A tyrosine on a β-strand, in the company of isoleucine, methionine and leucine side chains, marked the site on the target, bacterial single-stranded DNA-binding protein.

Target sequence: MNLNRAMIIGNVTRDPESRTTTTGQNVCSFGVATNHVWKDAQGQKQEKVEFHNVVAWGKLAEICGQYLARGRKVYVEGRIQTREWDGQDGVKRNRTEIVAENMILLDRAPQGGSMPRPAPAAAPAPMPAPAPMPASAPDDEIKIEDIPF

Starting design, a 64-residue minibinder: SRKRRMIEALEAEYEAKHAVFMAELRRLAAQGGPEAERQAYRAVRRQMRTFRSFERQIRRVLAQ

Structure prediction before any mutation:
Amino acid sequence: MNLNRAMIIGNVTRDPESRTTTTGQNVCSFGVATNHVWKDAQGQKQEKVEFHNVVAWGKLAEICGQYLARGRKVYVEGRIQTREWDGQDGVKRNRTEIVAENMILLDRAPQGGSMPRPAPAAAPAPMPAPAPMPASAPDDEIKIEDIPF
Amino acid sequence: SRKRRMIEALEAEYEAKHAVFMAELRRLAAQGGPEAERQAYRAVRRQMRTFRSFERQIRRVLAQ
């Protein structure tokens, strides 16, 4: 029995990037930053920001592409997937992503059709995007009843 | 089989709880503000416990 579930609340780090695959499936990718705050042994407040690559497919991809923007506060849940590919230089590349199954915007959205006001400018700059590669569709998940026991 | 029916029942129960949780998050998102955000974090923590309970129950069924 395996468990693979990611649940995060954080801020979108870059405007979402939407594409359509060669088979016509919608895909949307975006980043989410989460903060970890603690006190060290000297009582000093420490903070570490983690950056998460998120990919959404199908209808959820359309929703993410329409409503997300840098700085928006979101809840994302899904599964972690690491994909590998060969780079243009022949070097193996990989990317760890959350394959989103649900997304909810947690800050107030502006009225429909308008661009939201930018979120407060506390969000860190997004990491440079790697060379684009199509993400695998989530239809390759293994059901519990398919696992041999 | 009995195992399949038990697993399907556990999955249905989890999905019902997940639907309630998602509806709560959507209400909190519409409300907005710092109190709604704190409630959203608490709701997600509760849902993590619900998912762990579901996983333990599935594991027990599969071990029979």

All structures and binding outcomes here were computed, not measured. In the starting model, the binder's first helix laid Phe21, Met22, Leu25 and Ala29 across the target's Tyr75, Ile104 and Leu106, while binder His18 hydrogen-bonded to target Glu77. The second helix covered the target's Ile9, Met7 and N-terminus. Each round changed the parent sequence, meaning the best binder so far.

In round 1, the binder carrying Glu11→Gln was predicted to associate with the target on par with the parent sequence. Neither side chain at this first-helix position kept a steady contact, so removing the charge apparently mattered little, although the pose shifted. Glu11 stayed.

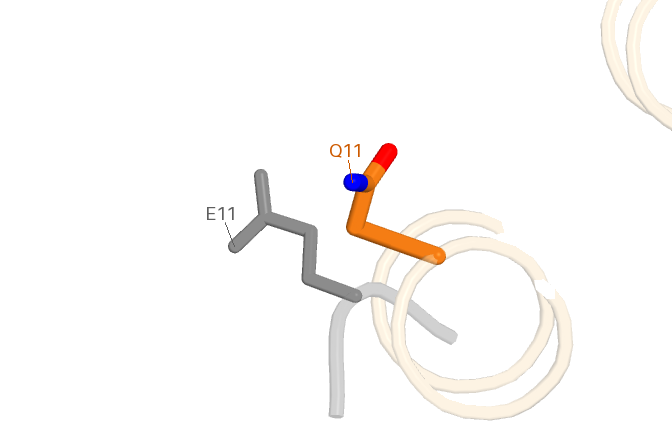
Glu11→Gln, old side chain gray and new one orange; target residues, blue in the close-ups, are too distant to be drawn here. Here and below, any dashes link polar atoms that lie close in one sampled model; the description keeps to bonds found in a majority of the models.

Round 2, Ala40→Glu, Met48→Arg and Phe54→Tyr, was worth a look because it improved predicted binding. All three lay on the second helix. Ala40 had only grazed the target's Ile9 and Leu106, whereas the longer Glu40 rested against Leu106, as binder Leu25 now did too. Arg48 kept methionine's contact with target Met7, plausibly through its aliphatic stem, and position 54 made no lasting contact before or after. Better coverage of Leu106 may have helped, but no change was isolated. This variant became the parent sequence.

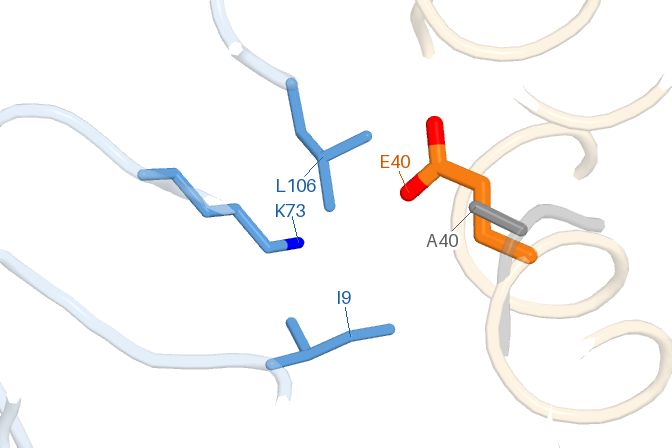
Ala40→Glu with target Ile9, Lys73 and Leu106.

Round 3 combined Glu11→Leu, Glu37→Gly and Tyr41→Arg, and put simply, the binder was expected to stick far less tightly. No reliable pose emerged. On the second helix, Tyr41 had leaned on target Ile9 and Glu37 had brushed target Lys73, while first-helix Glu11 had no steady partner. A charge beside isoleucine or a helix-loosening glycine could have been responsible. The set was dropped.

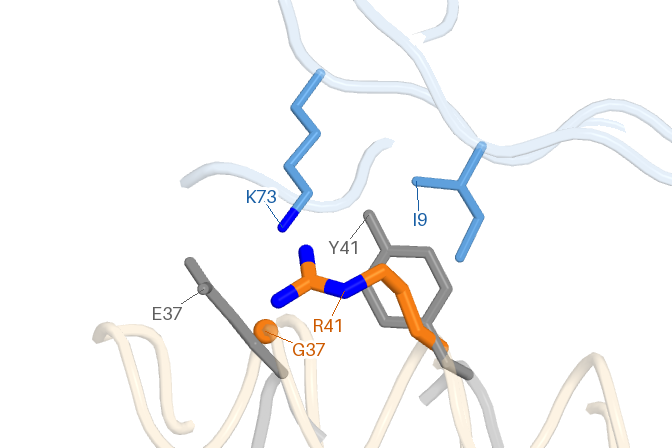
Tyr41→Arg and Glu37→Gly with target Ile9 and Lys73.

For Met22→Val, Ala29→Phe and Arg59→Val in round 4, the computed interface was far worse, and the parent sequence stood. In the first helix, Met22 had covered target Asn102 and Ile104, and Ala29 had fitted against target Leu106; second-helix Arg59 had just reached target Met1. Valine may have been too short at 22, or phenylalanine too bulky at 29, but the variant's placement was too uncertain to tell.

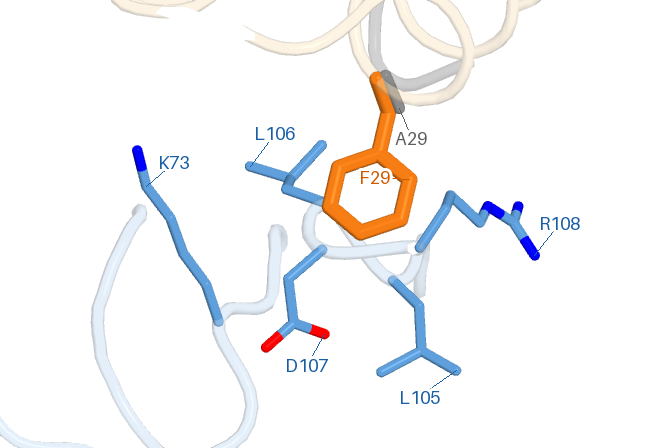
Ala29→Phe, laid onto the earlier design's pose, with target Lys73 and Leu105 through Arg108.

With Lys17→Pro, Tyr41→Glu and Glu55→Lys in round 5, modelled association was strongly disfavored relative to the parent sequence. Lys17 had no stable contact, but proline could have disrupted the first helix. The other changes replaced the ring on target Ile9 and reversed the charge of a second-helix residue lying against target Met1 and Leu3. No dependable pose distinguished these explanations, and none of the changes was kept.

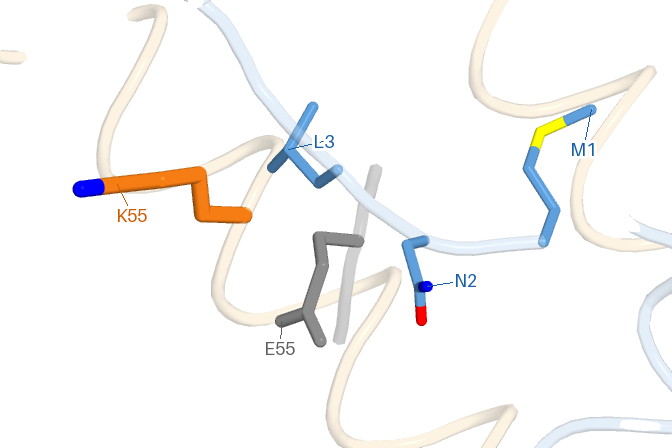
Glu55→Lys with target Met1, Asn2 and Leu3.

Round 6, Tyr41→Asp, Val44→Asn and Arg59→Phe, deserved a look because it severely impaired predicted binding. Binder Tyr41 and Val44, a helical turn apart, had shared target Ile9, with Val44 also meeting Tyr75. Small polar replacements probably suited this greasy patch poorly, though the new ring at 59, formerly a marginal contact with target Met1, could have contributed. The variant had no trustworthy pose and was discarded.

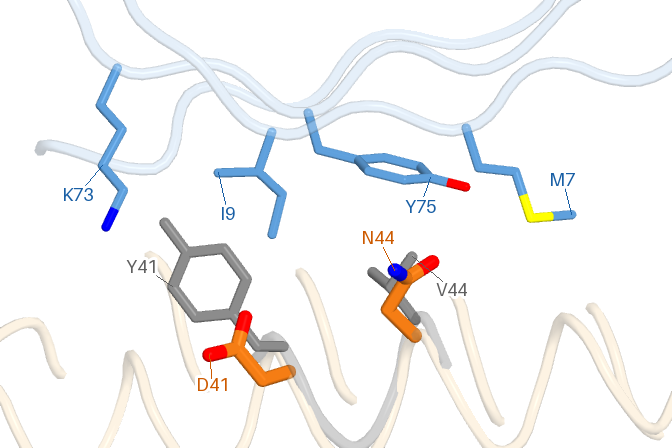
Val44→Asn and Tyr41→Asp, laid onto the earlier design's pose, with target Met7, Ile9, Lys73 and Tyr75.

In plain terms, Phe21→Ile, Tyr41→Asn and Glu55→Val in round 7 made the modelled binder stick far less tightly. Three contacts were altered together: first-helix Phe21 with target Tyr75, Tyr41 with target Ile9, and Glu55 with target Met1 and Leu3. Losing two aromatic rings may explain why the binder could no longer be placed with confidence. The parent sequence was retained.

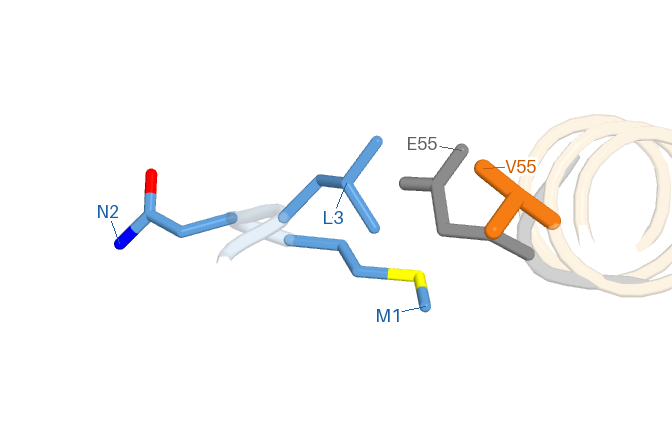
Glu55→Val with target Met1, Asn2 and Leu3.

The predicted interface for Gln31→Glu in round 8 was about equal to that of the parent sequence. Neither residue engaged the target from this spot late in the first helix. Elsewhere, binder Glu40 gained a salt bridge to target Lys73, without evident net benefit. The change was not carried forward.

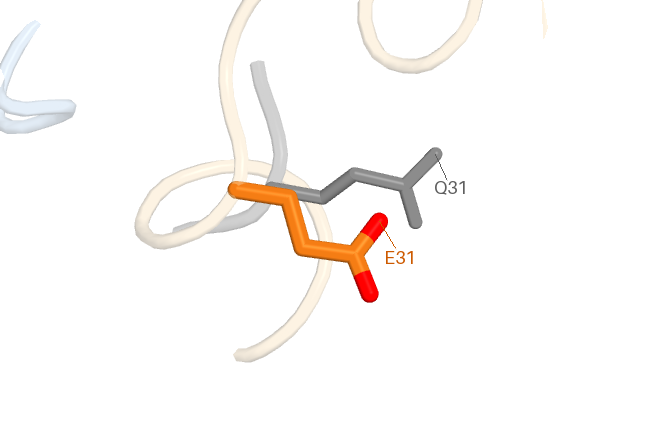
Gln31→Glu, with no target residue near enough to draw.

For the binder carrying Glu40→Lys, Gln47→Asn and Arg59→Lys in round 9, computed association was heavily disfavored. Along the second helix, Glu40 had rested on target Leu106, while Gln47 and Arg59 had skimmed target Met7 and Met1, respectively. Lysine at 40 might have repelled the nearby target Lys73, but with three changes and no credible pose, that remained an inference. All three were set aside.

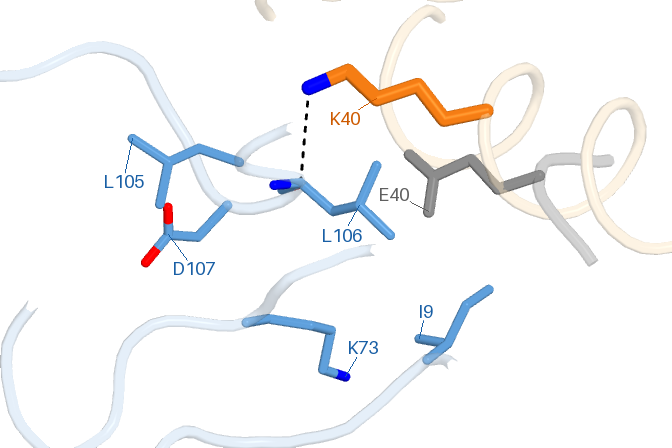
Glu40→Lys with target Ile9, Lys73 and Leu105 through Asp107.

Leu62→Ile in round 10 was of interest because it hardly moved predicted binding. Both isomers lay against target Phe149 from the end of the second helix, suggesting that either hydrophobic shape served. Binder Phe51 also picked up target Met7. Leu62 was kept.

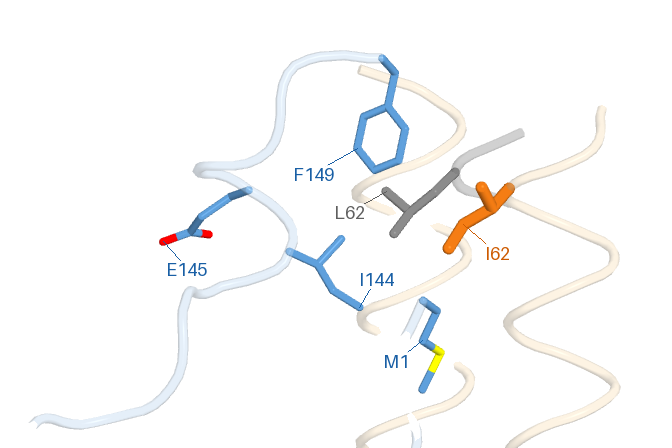
Leu62→Ile with target Met1, Ile144, Glu145 and Phe149.

Round 11 brought Ala29→Ser, Arg48→Ser and Phe51→Asn, and in short, the binder was predicted to hold less tightly. Ser29 stayed against target Leu106, hydrogen-bonded to the backbone of Leu105 and made a backbone hydrogen bond with Arg108. On the second helix, however, contacts from position 48 to target Met7 and from 51 to target Leu3 and Arg5 became faint. Binder Leu25 also lost Leu106, while Phe21 and Gln47 gained Met7. The lost packing seemed to outweigh the new bonds, and the set was rejected.

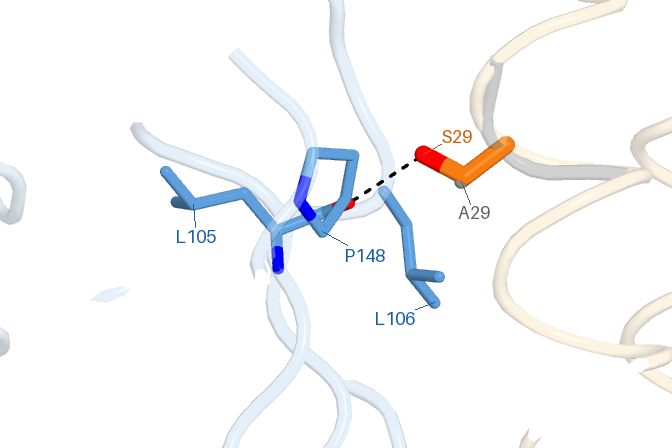
Ala29→Ser, with the old binder laid onto the new pose, beside target Leu105, Leu106 and Pro148.

For Glu11→Val in round 12, the modelled interface was worse than that of the parent sequence. Valine grazed target Ile144, where glutamate had no steady partner, and binder Ile7 gained target Phe149. These contacts did not explain the decline. Glu11 stayed.

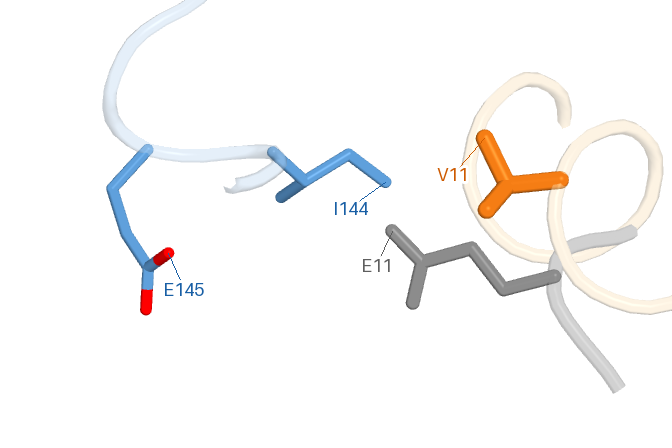
Glu11→Val with target Ile144 and Glu145.

With Tyr41→Ser alone in round 13, predicted association was disfavored relative to the parent sequence. Tyrosine had covered target Ile9, whereas serine made no lasting contact. This isolated change suggested that the ring's bulk was useful, although it could not account for the whole of the larger losses in earlier combinations. Tyr41 was retained.

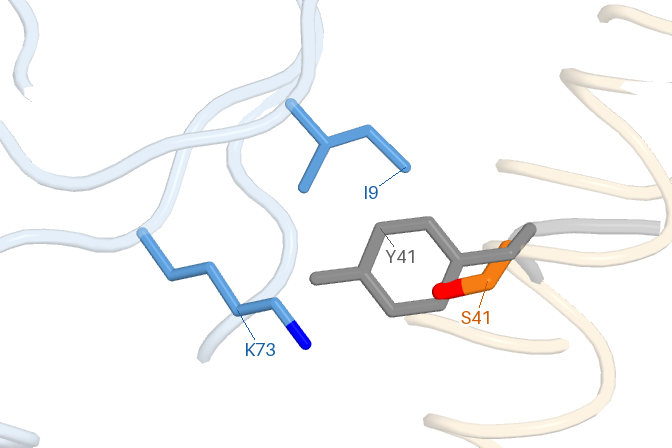
Tyr41→Ser with target Ile9 and Lys73.

Val44→Tyr in round 14 merited a look because it impaired computed binding. Tyrosine kept valine's contacts with target Ile9 and Tyr75, added Met7 and Ile8, and hydrogen-bonded to the Met7 backbone; binder Tyr54 also reached target Leu3. The richer contacts gave no reason for the loss, though the ring may have crowded a space suited to valine. Val44 remained.

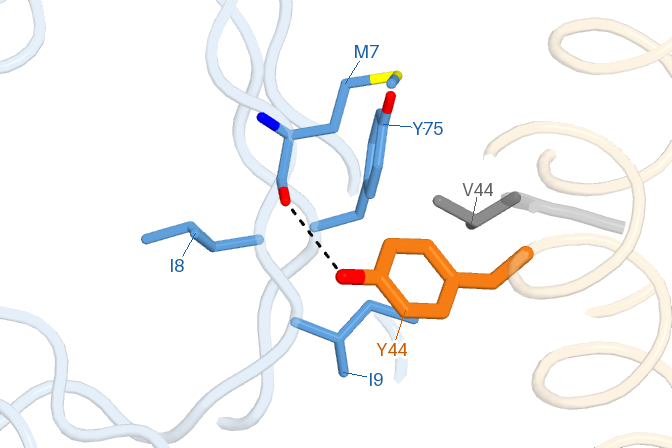
Val44→Tyr with target Met7, Ile8, Ile9 and Tyr75.

Put simply, Met22→Leu in round 15 left the binder predicted to stick much as before. Methionine had pressed on target Asn102 and Ile104, while leucine only brushed these, along with Tyr75 and Glu77. Looser contact seemed tolerable with another hydrophobic residue, but the parent sequence was not replaced.

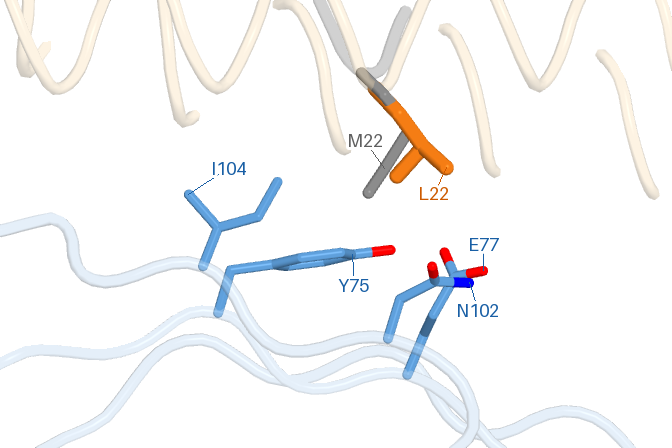
Met22→Leu with target Tyr75, Glu77, Asn102 and Ile104.

The computed interface for Arg26→Glu, Ala29→Asp and Leu62→Lys in round 16 was far worse than that of the parent sequence. The original residues had met the target's Ile104, Leu106 and Phe149, respectively, all nonpolar. Placing carboxylates against the first two was plausibly costly, though no reliable pose was available to confirm it. The changes were dropped.

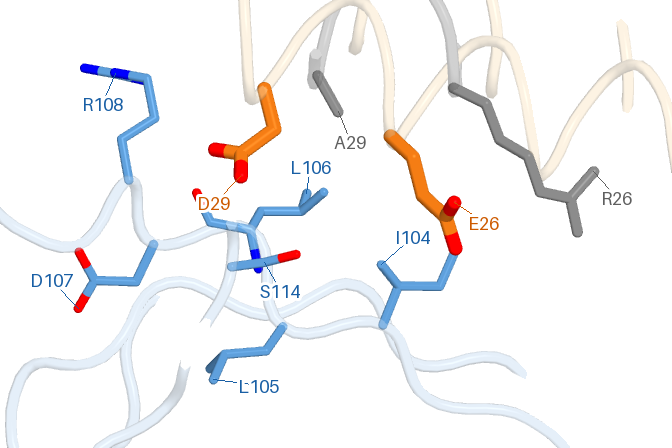
Ala29→Asp and Arg26→Glu with target Ile104 through Arg108 and Ser114.

For the binder carrying Glu11→Asp, Met22→Arg and Arg59→Gln in round 17, modelled association was disfavored. Arg22 kept target Asn102 and Ile104 and formed a salt bridge with Glu77, but sat near the like charge of target Arg5. Asp11 and Gln59 had no steady partners. The pose shifted: binder His18 traded packing against target Glu77 for a hydrogen bond to Tyr75, binder Ile7 reached target Met1, and binder Glu40 paired with target Lys73. Both Leu25 and Glu40 left target Leu106. Repulsion and lost packing may have outweighed the gains, and the parent sequence stood.

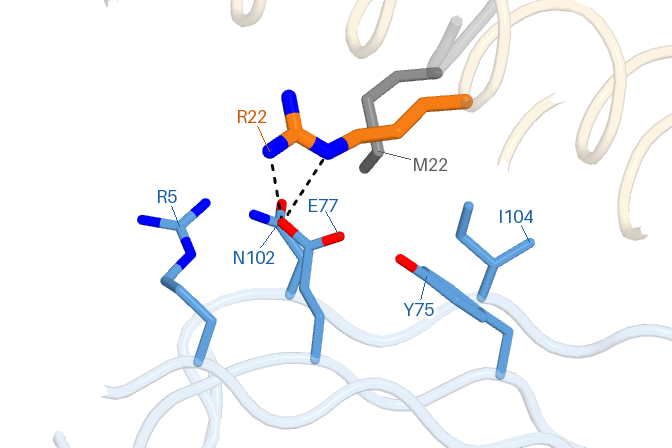
Met22→Arg with target Arg5, Tyr75, Glu77, Asn102 and Ile104.

Arg52→Glu in round 18 was worth a look because it greatly improved predicted binding. On the second helix, Arg52 had no stable contact, and Glu52 merely grazed target Leu3. The gains came nearby: binder Val44 and Gln47 settled against target Met7, and Arg48 hydrogen-bonded to the backbone of target Arg5, although Ile58 lost target Met1. The effect therefore seemed indirect, perhaps because glutamate eased repulsion within an arginine-rich helix and helped orient Arg48, one turn away. This became the parent sequence.

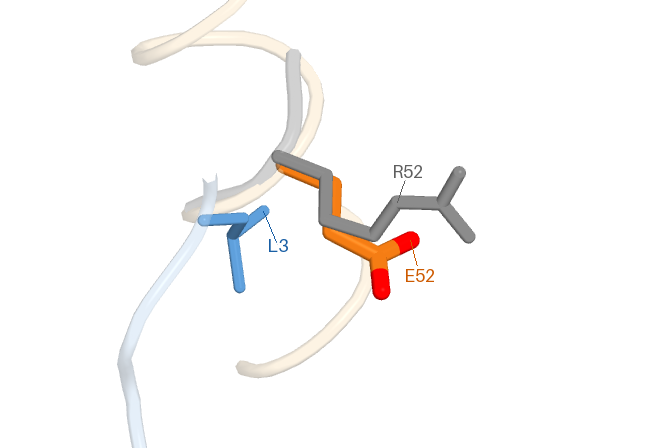
Arg52→Glu with target Leu3.

Round 19 combined Phe21→Tyr, Gly33→Gln and Glu37→Ser, and in brief, the binder was expected to stick far less tightly. Phe21 had lain against target Tyr75, and Glu37 had formed a salt bridge with target Lys73. Gly33 had no steady contact but may have helped the loop turn. The added hydroxyl, lost charge or stiffer loop could each have hurt; the pose was too uncertain to say. None was kept.

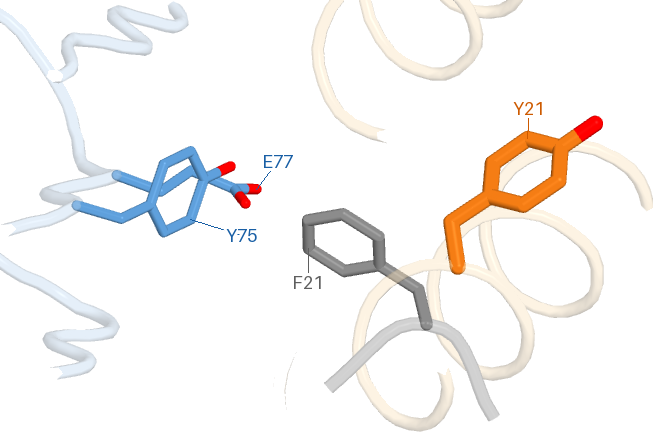
Phe21→Tyr with target Tyr75 and Glu77.

The best design came from round 18 and carried Ala40→Glu, Met48→Arg, Arg52→Glu and Phe54→Tyr. It was predicted to bind far better than the start, with a confidently modelled interface.

Final sequence: SRKRRMIEALEAEYEAKHAVFMAELRRLAAQGGPEAERQEYRAVRRQRRTFESYERQIRRVLAQ

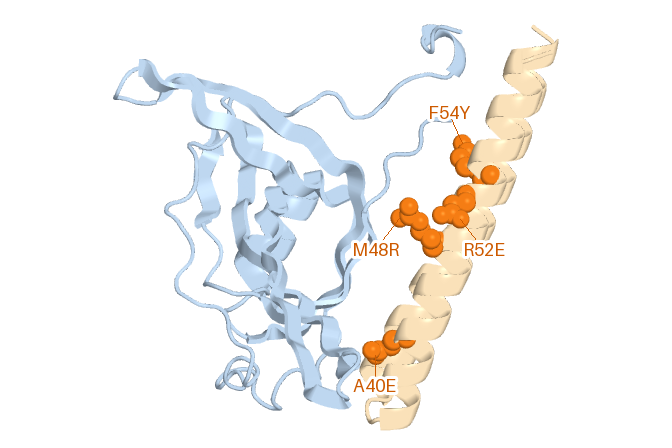
The final complex, target pale blue and binder pale orange, with side chains that differ from the start as orange spheres.

The predictions favored two helices covering the target's nonpolar strand surface. On the first, the best design used aromatic Phe21 against target Tyr75, hydrophobic Met22 and Leu25 against Ile104, and small Ala29 against Leu106, with leucine also tolerated at 22. On the second, compact Val44 met target Met7, Ile9 and Tyr75, long Glu40 and Arg48 reached target Leu106 and Met7, and aromatic Phe51 covered target Leu3 and Arg5. Single changes supported valine over tyrosine at 44, glutamate over arginine at 52, and tyrosine over serine at 41, although Tyr41 was not among the final model's steady contacts.

Polar pairs completed the interface: binder Arg4 with target Glu145, His18 with target Glu77, Glu37 with target Lys73, and Arg48 and Arg59 with the target backbone. The predictions disfavored combinations that put new charges or small polar residues in place of hydrophobic contacts, a bulky ring at 29, lysine at 40, or proline or glycine within a helix, though none of those combinations singled out a cause. Extra hydrogen bonds or salt bridges alone did not ensure better predicted binding; the designs that advanced kept their central hydrophobic packing and added to it.